# Mutating a minibinder against an SRPBCC domain-containing protein

The target is an SRPBCC domain-containing protein from Actinomycetota, possibly a single domain of it: MSHELRFERVFDAAPEEVFDALTHPDGLEEMYGLDEPGWIVQSGGEVRVGGLWRVAFGPSREELYRFVHKFGVIDRPRRIAYASKQTAPDGSSFETDVEITLEERDGKTLMTLVEKGFPSAGVRDLHEVGTPHAFDRVERFVRVRFSGERSGP

The starting design is a helical minibinder of 91 residues: MTERQRERVRRFREILRGGSPAFAVSVEAYLRRTEPAFEEALEAARSDEEFIAVLREFLRGLLNFQRRRGGAIPEEKIDAIVDRVIERVLE

Backbone model:
């Protein structure tokens, strides 16, 4: 059995808005952010079918994670799929396949993410722990870019 | 530490670093704060039971660190996650 993760989240936004955030280079970069002094997040590349998007992130230039997403499906506004090669600072790596689907639900968007190919159940479980935080940051990006109606400080 | 214990620490670290992007962020922040104390506790362990307890407490602390920083992990899931990771390390 492959080790896989299924994650669902409702966004208070239209499917097109969520899709556009998840296919915008800056929206993708939000998944790797941390509001902490010295944290590095740098990304670049192409978000298109057959394209590669890369991100380097970590607490210092000597301790960088490097991920590469190779997109196979970008079907606005419903479906995104990519292979993700995930390399730790020590050079160890693994690759997963990610599929994200977006469906309209009661004026909002239900996102379903399925990620397959984790090297162990332990890695899959720890991956799940951080997934909500990544999408909290994406949701903030969606609200800033498309709404502008957040509460003040 | 014994050679077997060193292998288990290596496997433990691989698992920690293989998590999600957002969890990887928390791992590095937590390690930056706690690595010396963790290393000292591993060196001070006098039995496999104490050694395993050090790993369990470190991971438990890391998961609580993530939770307090606004992570969505339910507190009740923490022990189950720790158990599964430790079982994998001990294989």
């Amino acid at each position: 059995m492959s080790h896989e993760l299924r994650f669902e989240r409702v966004f208070d936004a239209a499917p097109e808005e969520v899709f556009d955030a998840l296919t915008h280079p800056d929206g993708l970069e939000e998944m790797y952010g941390l509001d902490e002094p010295g944290w590095i997040v740098q990304s670049g590349g192409e978000v298109r079918v057959g394209g590669l998007w890369r991100v380097a992130f970590g607490p210092s230039r000597e301790e960088l994670y490097r991920f590469v997403h190779k997109f196979g499906v970008i079907d606005r506004p419903r479906r995104i799929a990519y292979a993700s090669k995930q390399t730790a600072p020590d050079g160890s790596s693994f690759e997963t396949d990610v599929e994200i689907t977006l469906e309209e639900r009661d004026g909002k968007t239900l996102m379903t993410l399925v990620e397959k190919g984790f090297p162990s159940a332990g890695v899959r479980d720890l991956h799940e722990v951080g997934t909500p935080h990544a999408f909290d940051r994406v949701e903030r990006f969606v609200r800033v870019r498309f709404s502008g109606e957040r509460s003040g400080p | 530490m014994t050679e077997r214990q060193r292998e288990r620490v290596r496997r433990f670290r691989e698992i920690l670093r293989g998590g999600s992007p957002a969890f990887a962020v928390s791992v590095e922040a937590y390690l930056r704060r706690t690595e010396p104390a963790f290393e000292e506790a591993l060196e001070a362990a006098r039995s496999d039971e104490e050694f395993i307890a050090v790993l369990r407490e470190f991971l438990r602390g890391l998961l609580n660190f993530q939770r307090r920083r606004g992570g969505a992990i339910p507190e009740e899931k923490i022990d189950a996650i720790v158990d599964r990771v430790i079982e994998r390390v001990l294989e």

On one side of the site, a target helix presents nonpolar L126 and V129, polar D125 and H127, and open backbone at G122 and G130. On the other, target strands and loops supply aromatic Y32, W39, F57, Y65 and F67, with acidic E36 and E63 nearby. The binder's second helix reaches both sides.

All structures and effects here are computed rather than measured, with each outcome reflecting how a structure prediction model rates the interface. Each mutant is made from the baseline, the best design so far, and compared with it.

## G18->S + G70->R

Q: Binder G18, in helix 1, grazes target F94, V123 and H127, while G70, in helix 3, has no consistent partner. What happens when they become serine and arginine?

A: Predicted affinity increases greatly, and this mutant becomes the baseline. The S18 backbone hydrogen-bonds to target H127, and R70 forms a salt bridge with target E36. Among other shifts, binder R17 pairs with target E63. Better polar pairing and stiffer helices may both help, but neither mutation can be credited alone.

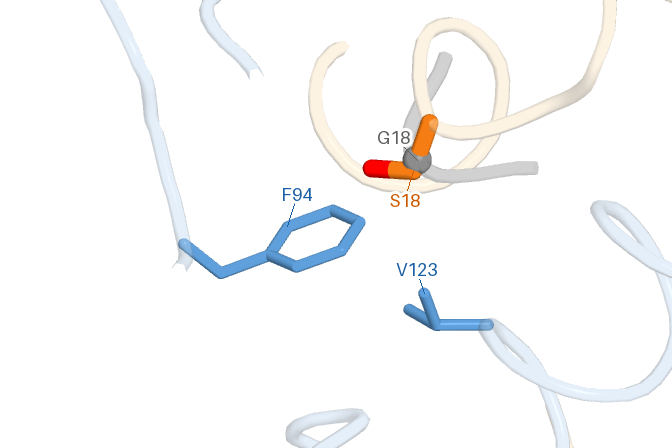
G18->S is shown with the old residue in gray, the new side chain in orange, and target F94 and V123 in blue. In every panel, a dashed line is a polar contact in that particular model; the text goes by what most predictions agree on, which may be fewer bonds.

## A24->L

Q: Binder A24, in helix 2, rests against target Y65. How does a larger leucine fare?

A: The mutant is predicted to bind more tightly and is carried forward. L24 reaches target F57 as well as Y65, probably filling nonpolar space beside the rings. The gain comes even though binder R70 loses its salt bridge with target E36.

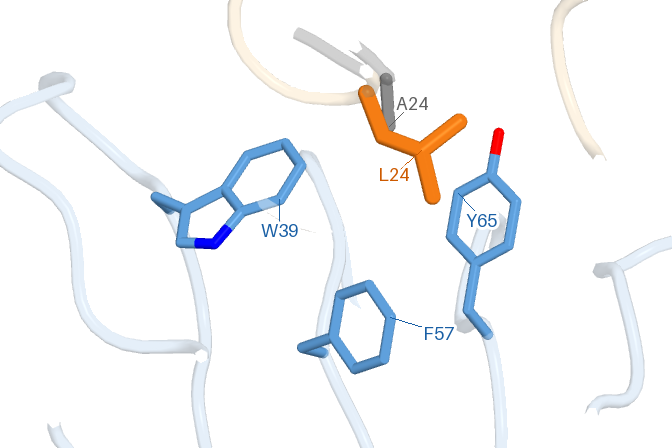
A24->L is shown with target W39, F57 and Y65.

## R70->L

Q: Binder R70 now lies against target H133 and hydrogen-bonds to it. What does leucine do here?

A: It is expected to reduce affinity, so R70 stays. L70 still touches target H133 but cannot make the hydrogen bond, which suggests that the polar tip of arginine matters.

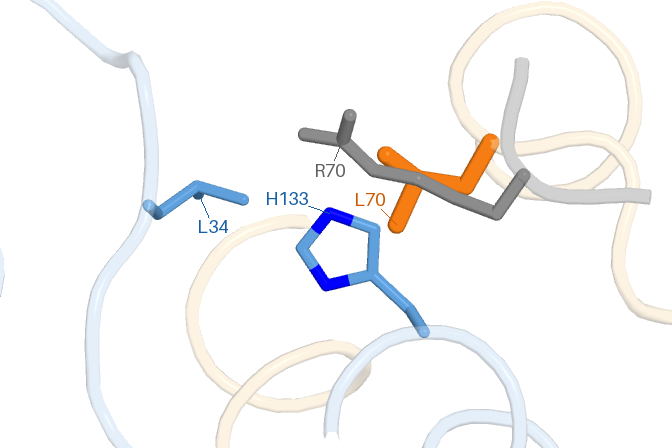
R70->L is shown with target L34 and H133.

## E28->Q + A29->L

Q: In binder helix 2, E28 sits against target W39 and P59, and A29 only brushes target E36. What follows from neutralizing the first and enlarging the second?

A: Predicted affinity decreases sharply, and the pair is dropped. Q28 keeps target P59 but loses W39, L29 remains peripheral, and binder R17 comes off target Y65. The lost packing may be responsible, though this mutant cannot separate the mutations.

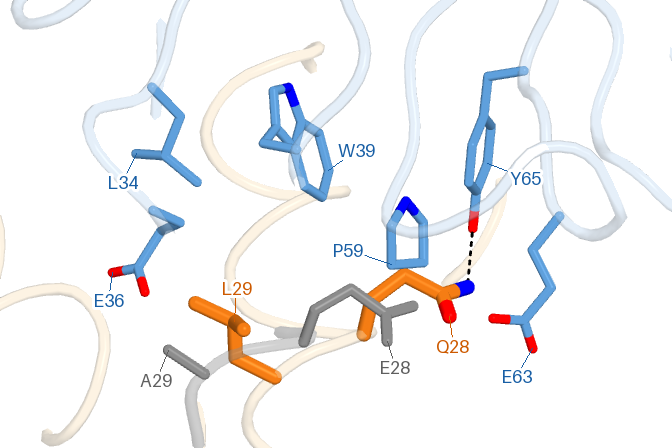
E28->Q + A29->L is shown with target E36, W39, P59 and Y65.

## P21->K + F23->L

Q: Early in binder helix 2, P21 nestles among target Y32, F57 and F67, while F23 covers target L126 and V129. What if they become lysine and leucine?

A: By the model, the mutant is far less likely to bind, and it is set aside. It cannot be placed reliably on the target, so its contacts are unknown. A charge among aromatic rings could be costly, as could a smaller side chain against the target helix.

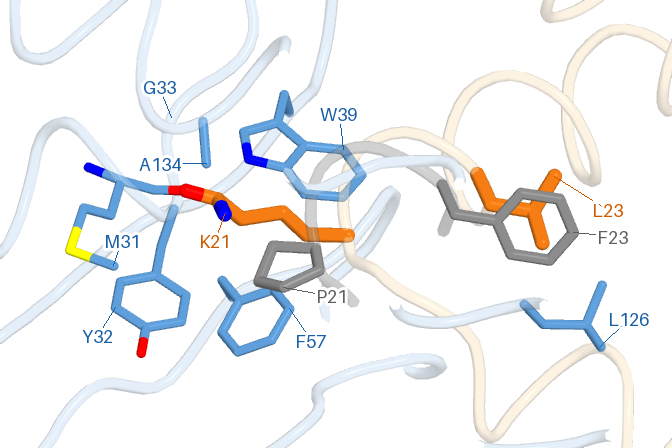
P21->K + F23->L is shown with target Y32, W39, F57 and L126.

## E28->A

Q: Binder E28 contacts target W39 and P59. What is the effect of trimming it to alanine, which favors helices?

A: The mutant is expected to be a much weaker binder, so E28 remains. A28 touches target P59 but is probably too short to reach W39.

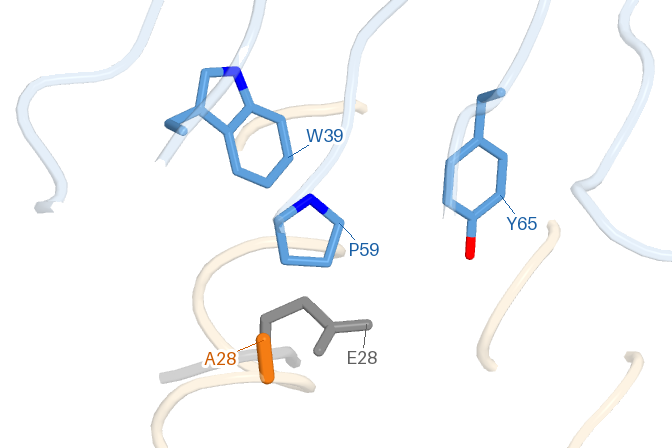
E28->A is shown with target W39, P59 and Y65.

## E28->R

Q: Binder E28, lying on target W39 and P59, is also near acidic target residues. What does reversing its charge do?

A: Predicted affinity decreases steeply, and the baseline stands. R28 forms a salt bridge with target E36 and keeps P59, but loses W39, while binder L24 slips off target F57. Glutamine, alanine and arginine all give up target W39, suggesting that glutamate's particular fit matters more than simple charge matching.

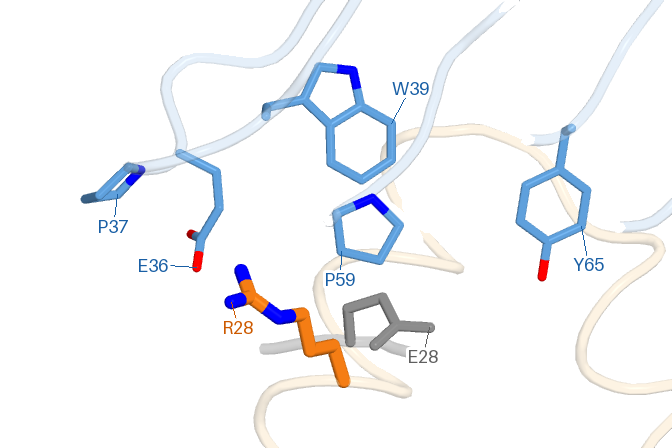
E28->R is shown with target E36, W39, P59 and Y65.

## R17->L

Q: Binder R17, in helix 1, forms a salt bridge with target E63 and leans on Y65. How does leucine compare?

A: The model finds binding much less likely, and R17 is retained. No dependable arrangement of the complex emerges, so contacts cannot explain the result. Perhaps a short, wholly nonpolar side chain suits this partly polar edge poorly.

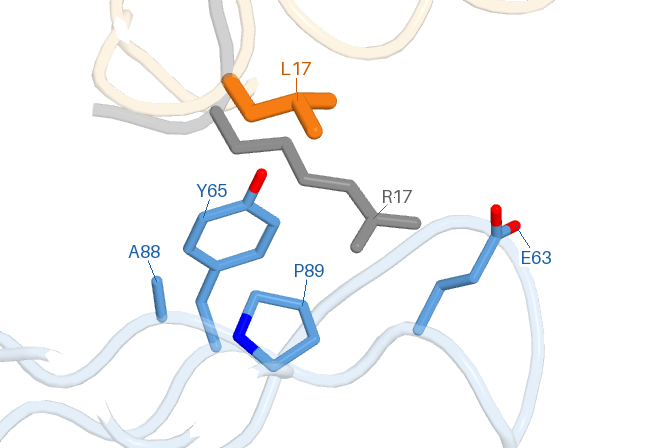
R17->L is shown with target E63, Y65, A88 and P89.

## R17->Y

Q: What if binder R17, the partner of target E63 and Y65, becomes tyrosine instead?

A: Predicted affinity is about the same, and the baseline keeps arginine. Y17 lies against target Y65 without a salt bridge, so that charge pair appears dispensable. Arginine and tyrosine both offer a flat group and a polar end, which may be what leucine lacks.

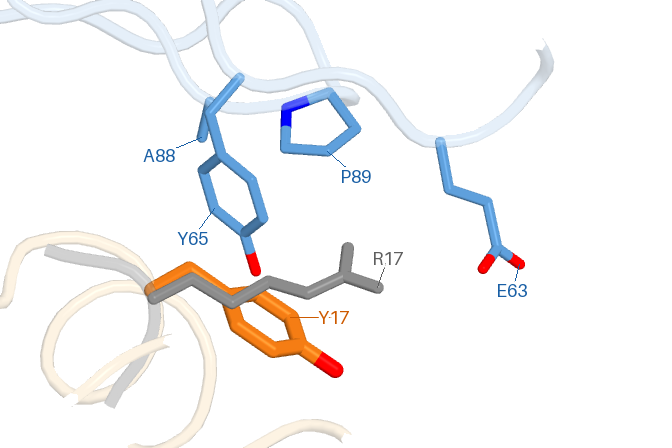
R17->Y is shown with target E63, Y65, A88 and P89.

## Q66->H

Q: Binder Q66, in helix 3, touches target V129 and hydrogen-bonds to its backbone. What changes with histidine?

A: The mutant is predicted to bind much more tightly and becomes the baseline. H66 makes the same contacts, so they do not explain the gain. One possibility is that a rigid ring holds the hydrogen bond with less loss of freedom than flexible glutamine.

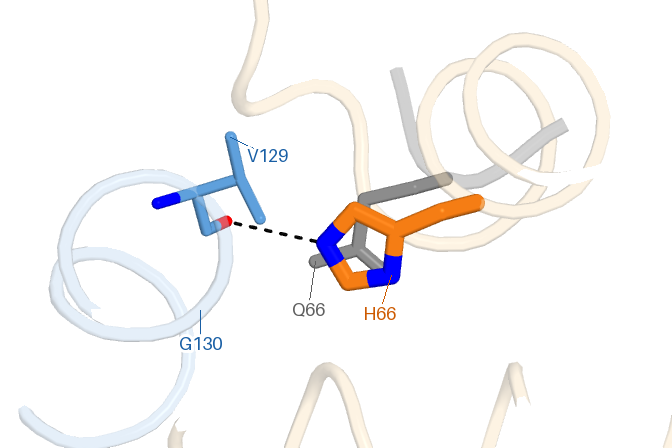
Q66->H is shown with target V129 and G130.

## R84->N

Q: Binder R84, in helix 4, forms a salt bridge with target D125 but sits near the like charge of target R124. How does neutral asparagine fare?

A: Expected affinity hardly moves, and R84 stays. N84 hydrogen-bonds to target D125 and touches A121. The new contacts and relief from repulsion may offset the lost salt bridge.

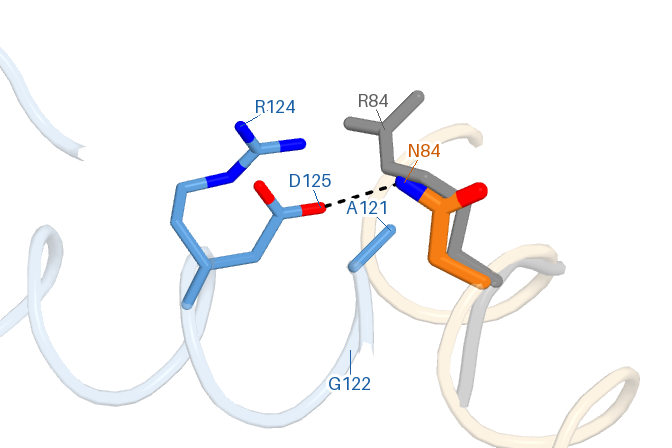
R84->N is shown with target A121, R124 and D125.

## V85->T

Q: Binder V85, in helix 4, fits against target G122 and L126. What comes of threonine, similar in shape but bearing a hydroxyl?

A: The mutation is expected to reduce affinity greatly and is discarded. T85 loses target L126 and only skims G122, and the backbone hydrogen bond between binder S20 and target L126 disappears. This patch probably needs a fully nonpolar partner.

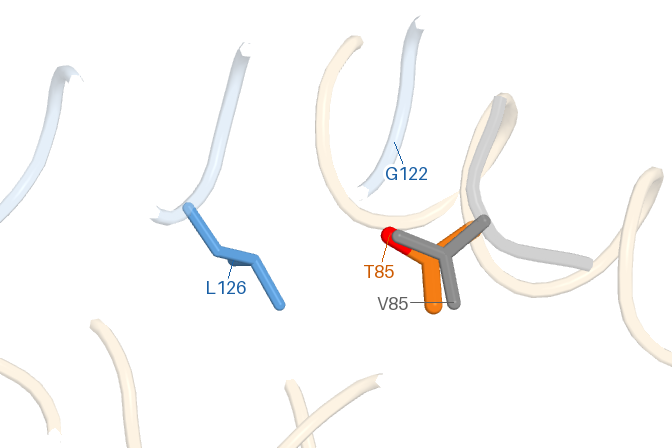
V85->T is shown with target G122 and L126.

## V25->W + H66->N

Q: Binder V25, in helix 2, contacts target E36 and W39, while H66 rests on target V129 and bonds to its backbone. What do tryptophan and asparagine do together?

A: The mutant is predicted to bind more weakly and is not kept. W25 adds contact with target L34, but N66 loses the hydrogen bond and scarcely reaches target V129. Binder S20 also loses its backbone bond to target L126. Asparagine may be too short, or tryptophan may shift the binder.

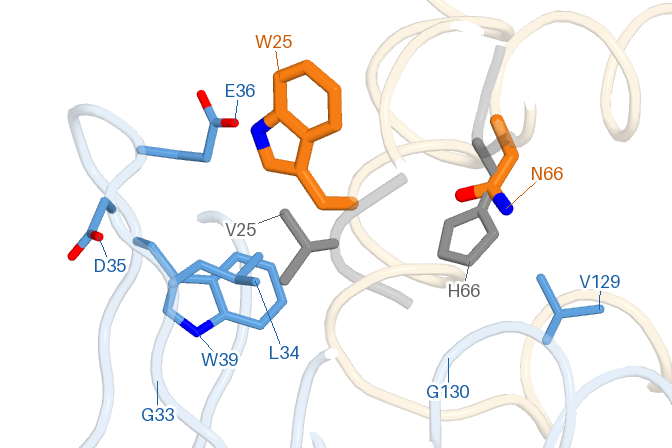
V25->W + H66->N is shown with target L34, E36, W39 and V129.

## E14->R

Q: Binder E14, in helix 1, touches target S92. What does a positive charge do here?

A: Predicted affinity is essentially unchanged, so E14 remains. R14 keeps target S92 and adds a salt bridge with D90. Competition from water may leave such a pair with little net value.

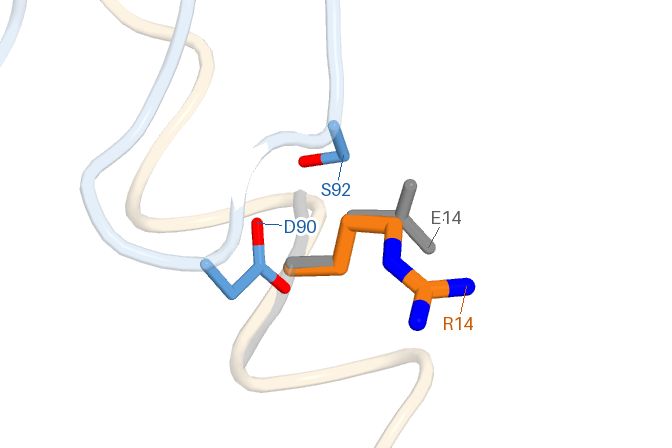
E14->R is shown with target D90 and S92.

## I81->N

Q: Nonpolar binder I81, in helix 4, lies against acidic target D125. How does polar asparagine compare?

A: A weaker binder is expected, and I81 is retained. N81 still touches target D125, so the contacts offer no clear explanation. Nonpolar surface near target L126 and V129 may be what counts.

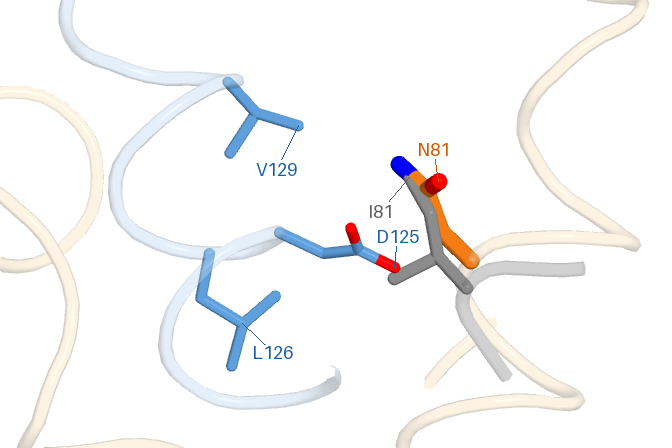
I81->N is shown with target D125, L126 and V129.

## A29->L

Q: Binder A29 makes only glancing contact with target E36. What does leucine do when binder E28 is left in place?

A: Modelled affinity stays about level, and A29 is kept. L29 is just as marginal to the interface. This points to E28->Q as the likely cause of the earlier paired loss, although the baseline has since gained H66.

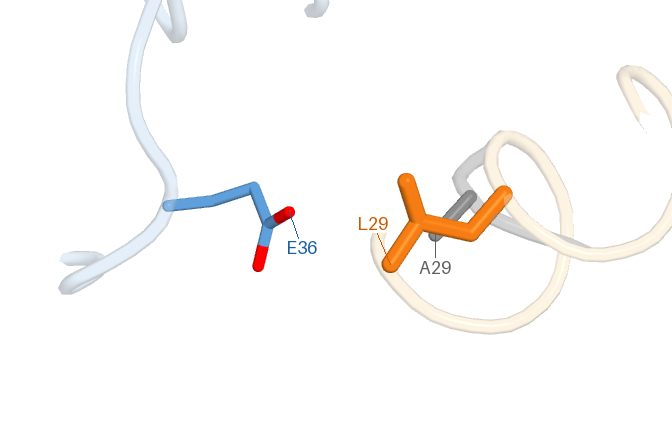
A29->L is shown with target E36.

## I81->V

Q: What if binder I81, against target D125, is shortened to valine?

A: The mutant is predicted to bind about as tightly, leaving the baseline unchanged. V81 keeps target D125, and binder A72 gains contact with target V129. Taken with asparagine, this suggests that nonpolar character matters more here than exact size.

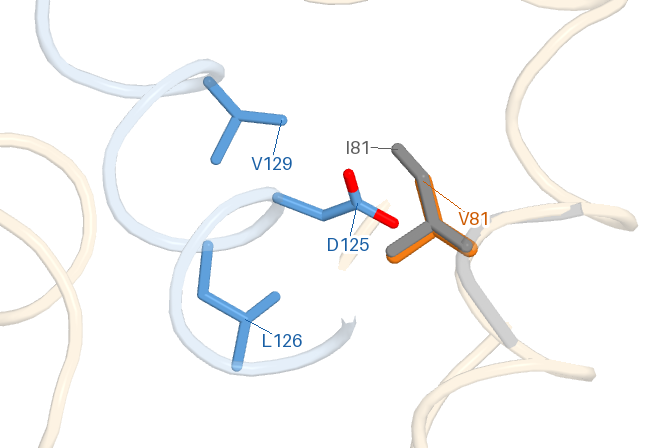
I81->V is shown with target D125, L126 and V129.

## L24->F + A72->D

Q: Binder L24 meets target F57 and Y65, and binder A72, in a loop, touches target P132. What results from phenylalanine and aspartate?

A: Predicted affinity decreases greatly, and neither mutation is kept. F24 holds target Y65 but trades F57 for W39 and P59. D72 keeps target P132 and hydrogen-bonds to the G130 backbone. Binder S18 and S20 lose their backbone bonds to target H127 and L126, respectively. Either mutation could be nudging the binder out of position.

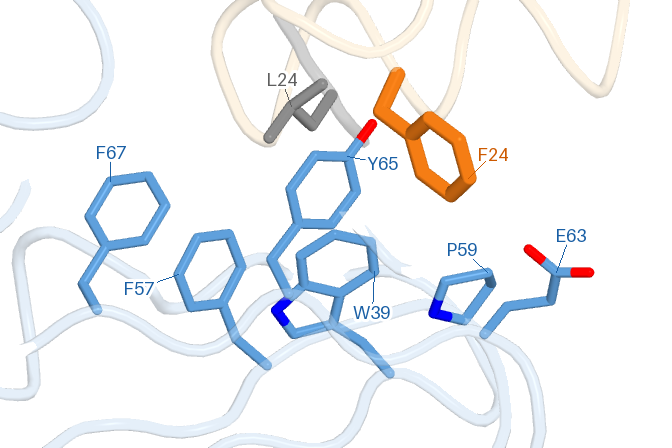
L24->F is shown with target W39, F57, P59 and Y65.

## The final design and what this target wants

The best design carries G18->S + A24->L + Q66->H + G70->R and is predicted to bind far more tightly than the start, with a confidently modelled interface: MTERQRERVRRFREILRSGSPAFLVSVEAYLRRTEPAFEEALEAARSDEEFIAVLREFLRGLLNFHRRRRGAIPEEKIDAIVDRVIERVLE

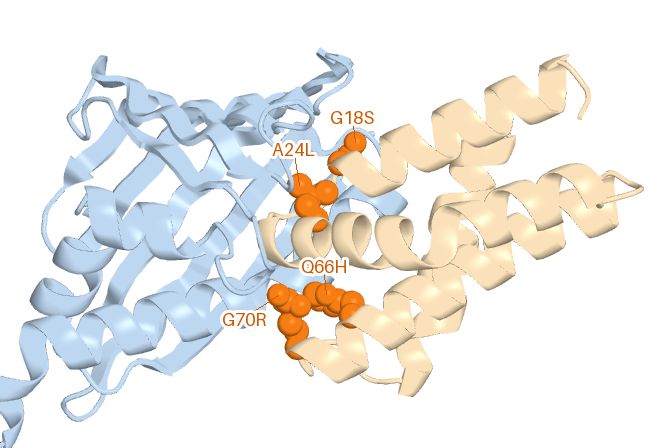
The final complex shows the target in pale blue and the binder in pale orange, with side chains that differ from the start as orange spheres.

Against the target's aromatic patch, the predictions favor leucine at binder position 24 and glutamate at 28, which in the final complex touches target W39 and hydrogen-bonds to Y65. Binder position 17 accepts arginine or tyrosine. Binder P21, F23 and V25 supply nonpolar packing that seems worth preserving, though each is changed only alongside another mutation.

Along the target helix, the predictions favor histidine at binder position 66, valine at 85, and isoleucine or valine at 81. They also favor binder S18 and R70, introduced together, and intact backbone hydrogen bonds from binder S18 and S20 to target H127 and L126. Binder positions 14, 29 and 84 tolerate the alternatives tried.

The predictions argue against replacing binder E28, placing polar residues at 81 or 85, or putting leucine at 17 or 70. A new salt bridge or hydrogen bond does not by itself signal higher predicted affinity, especially when existing packing or backbone bonds are lost.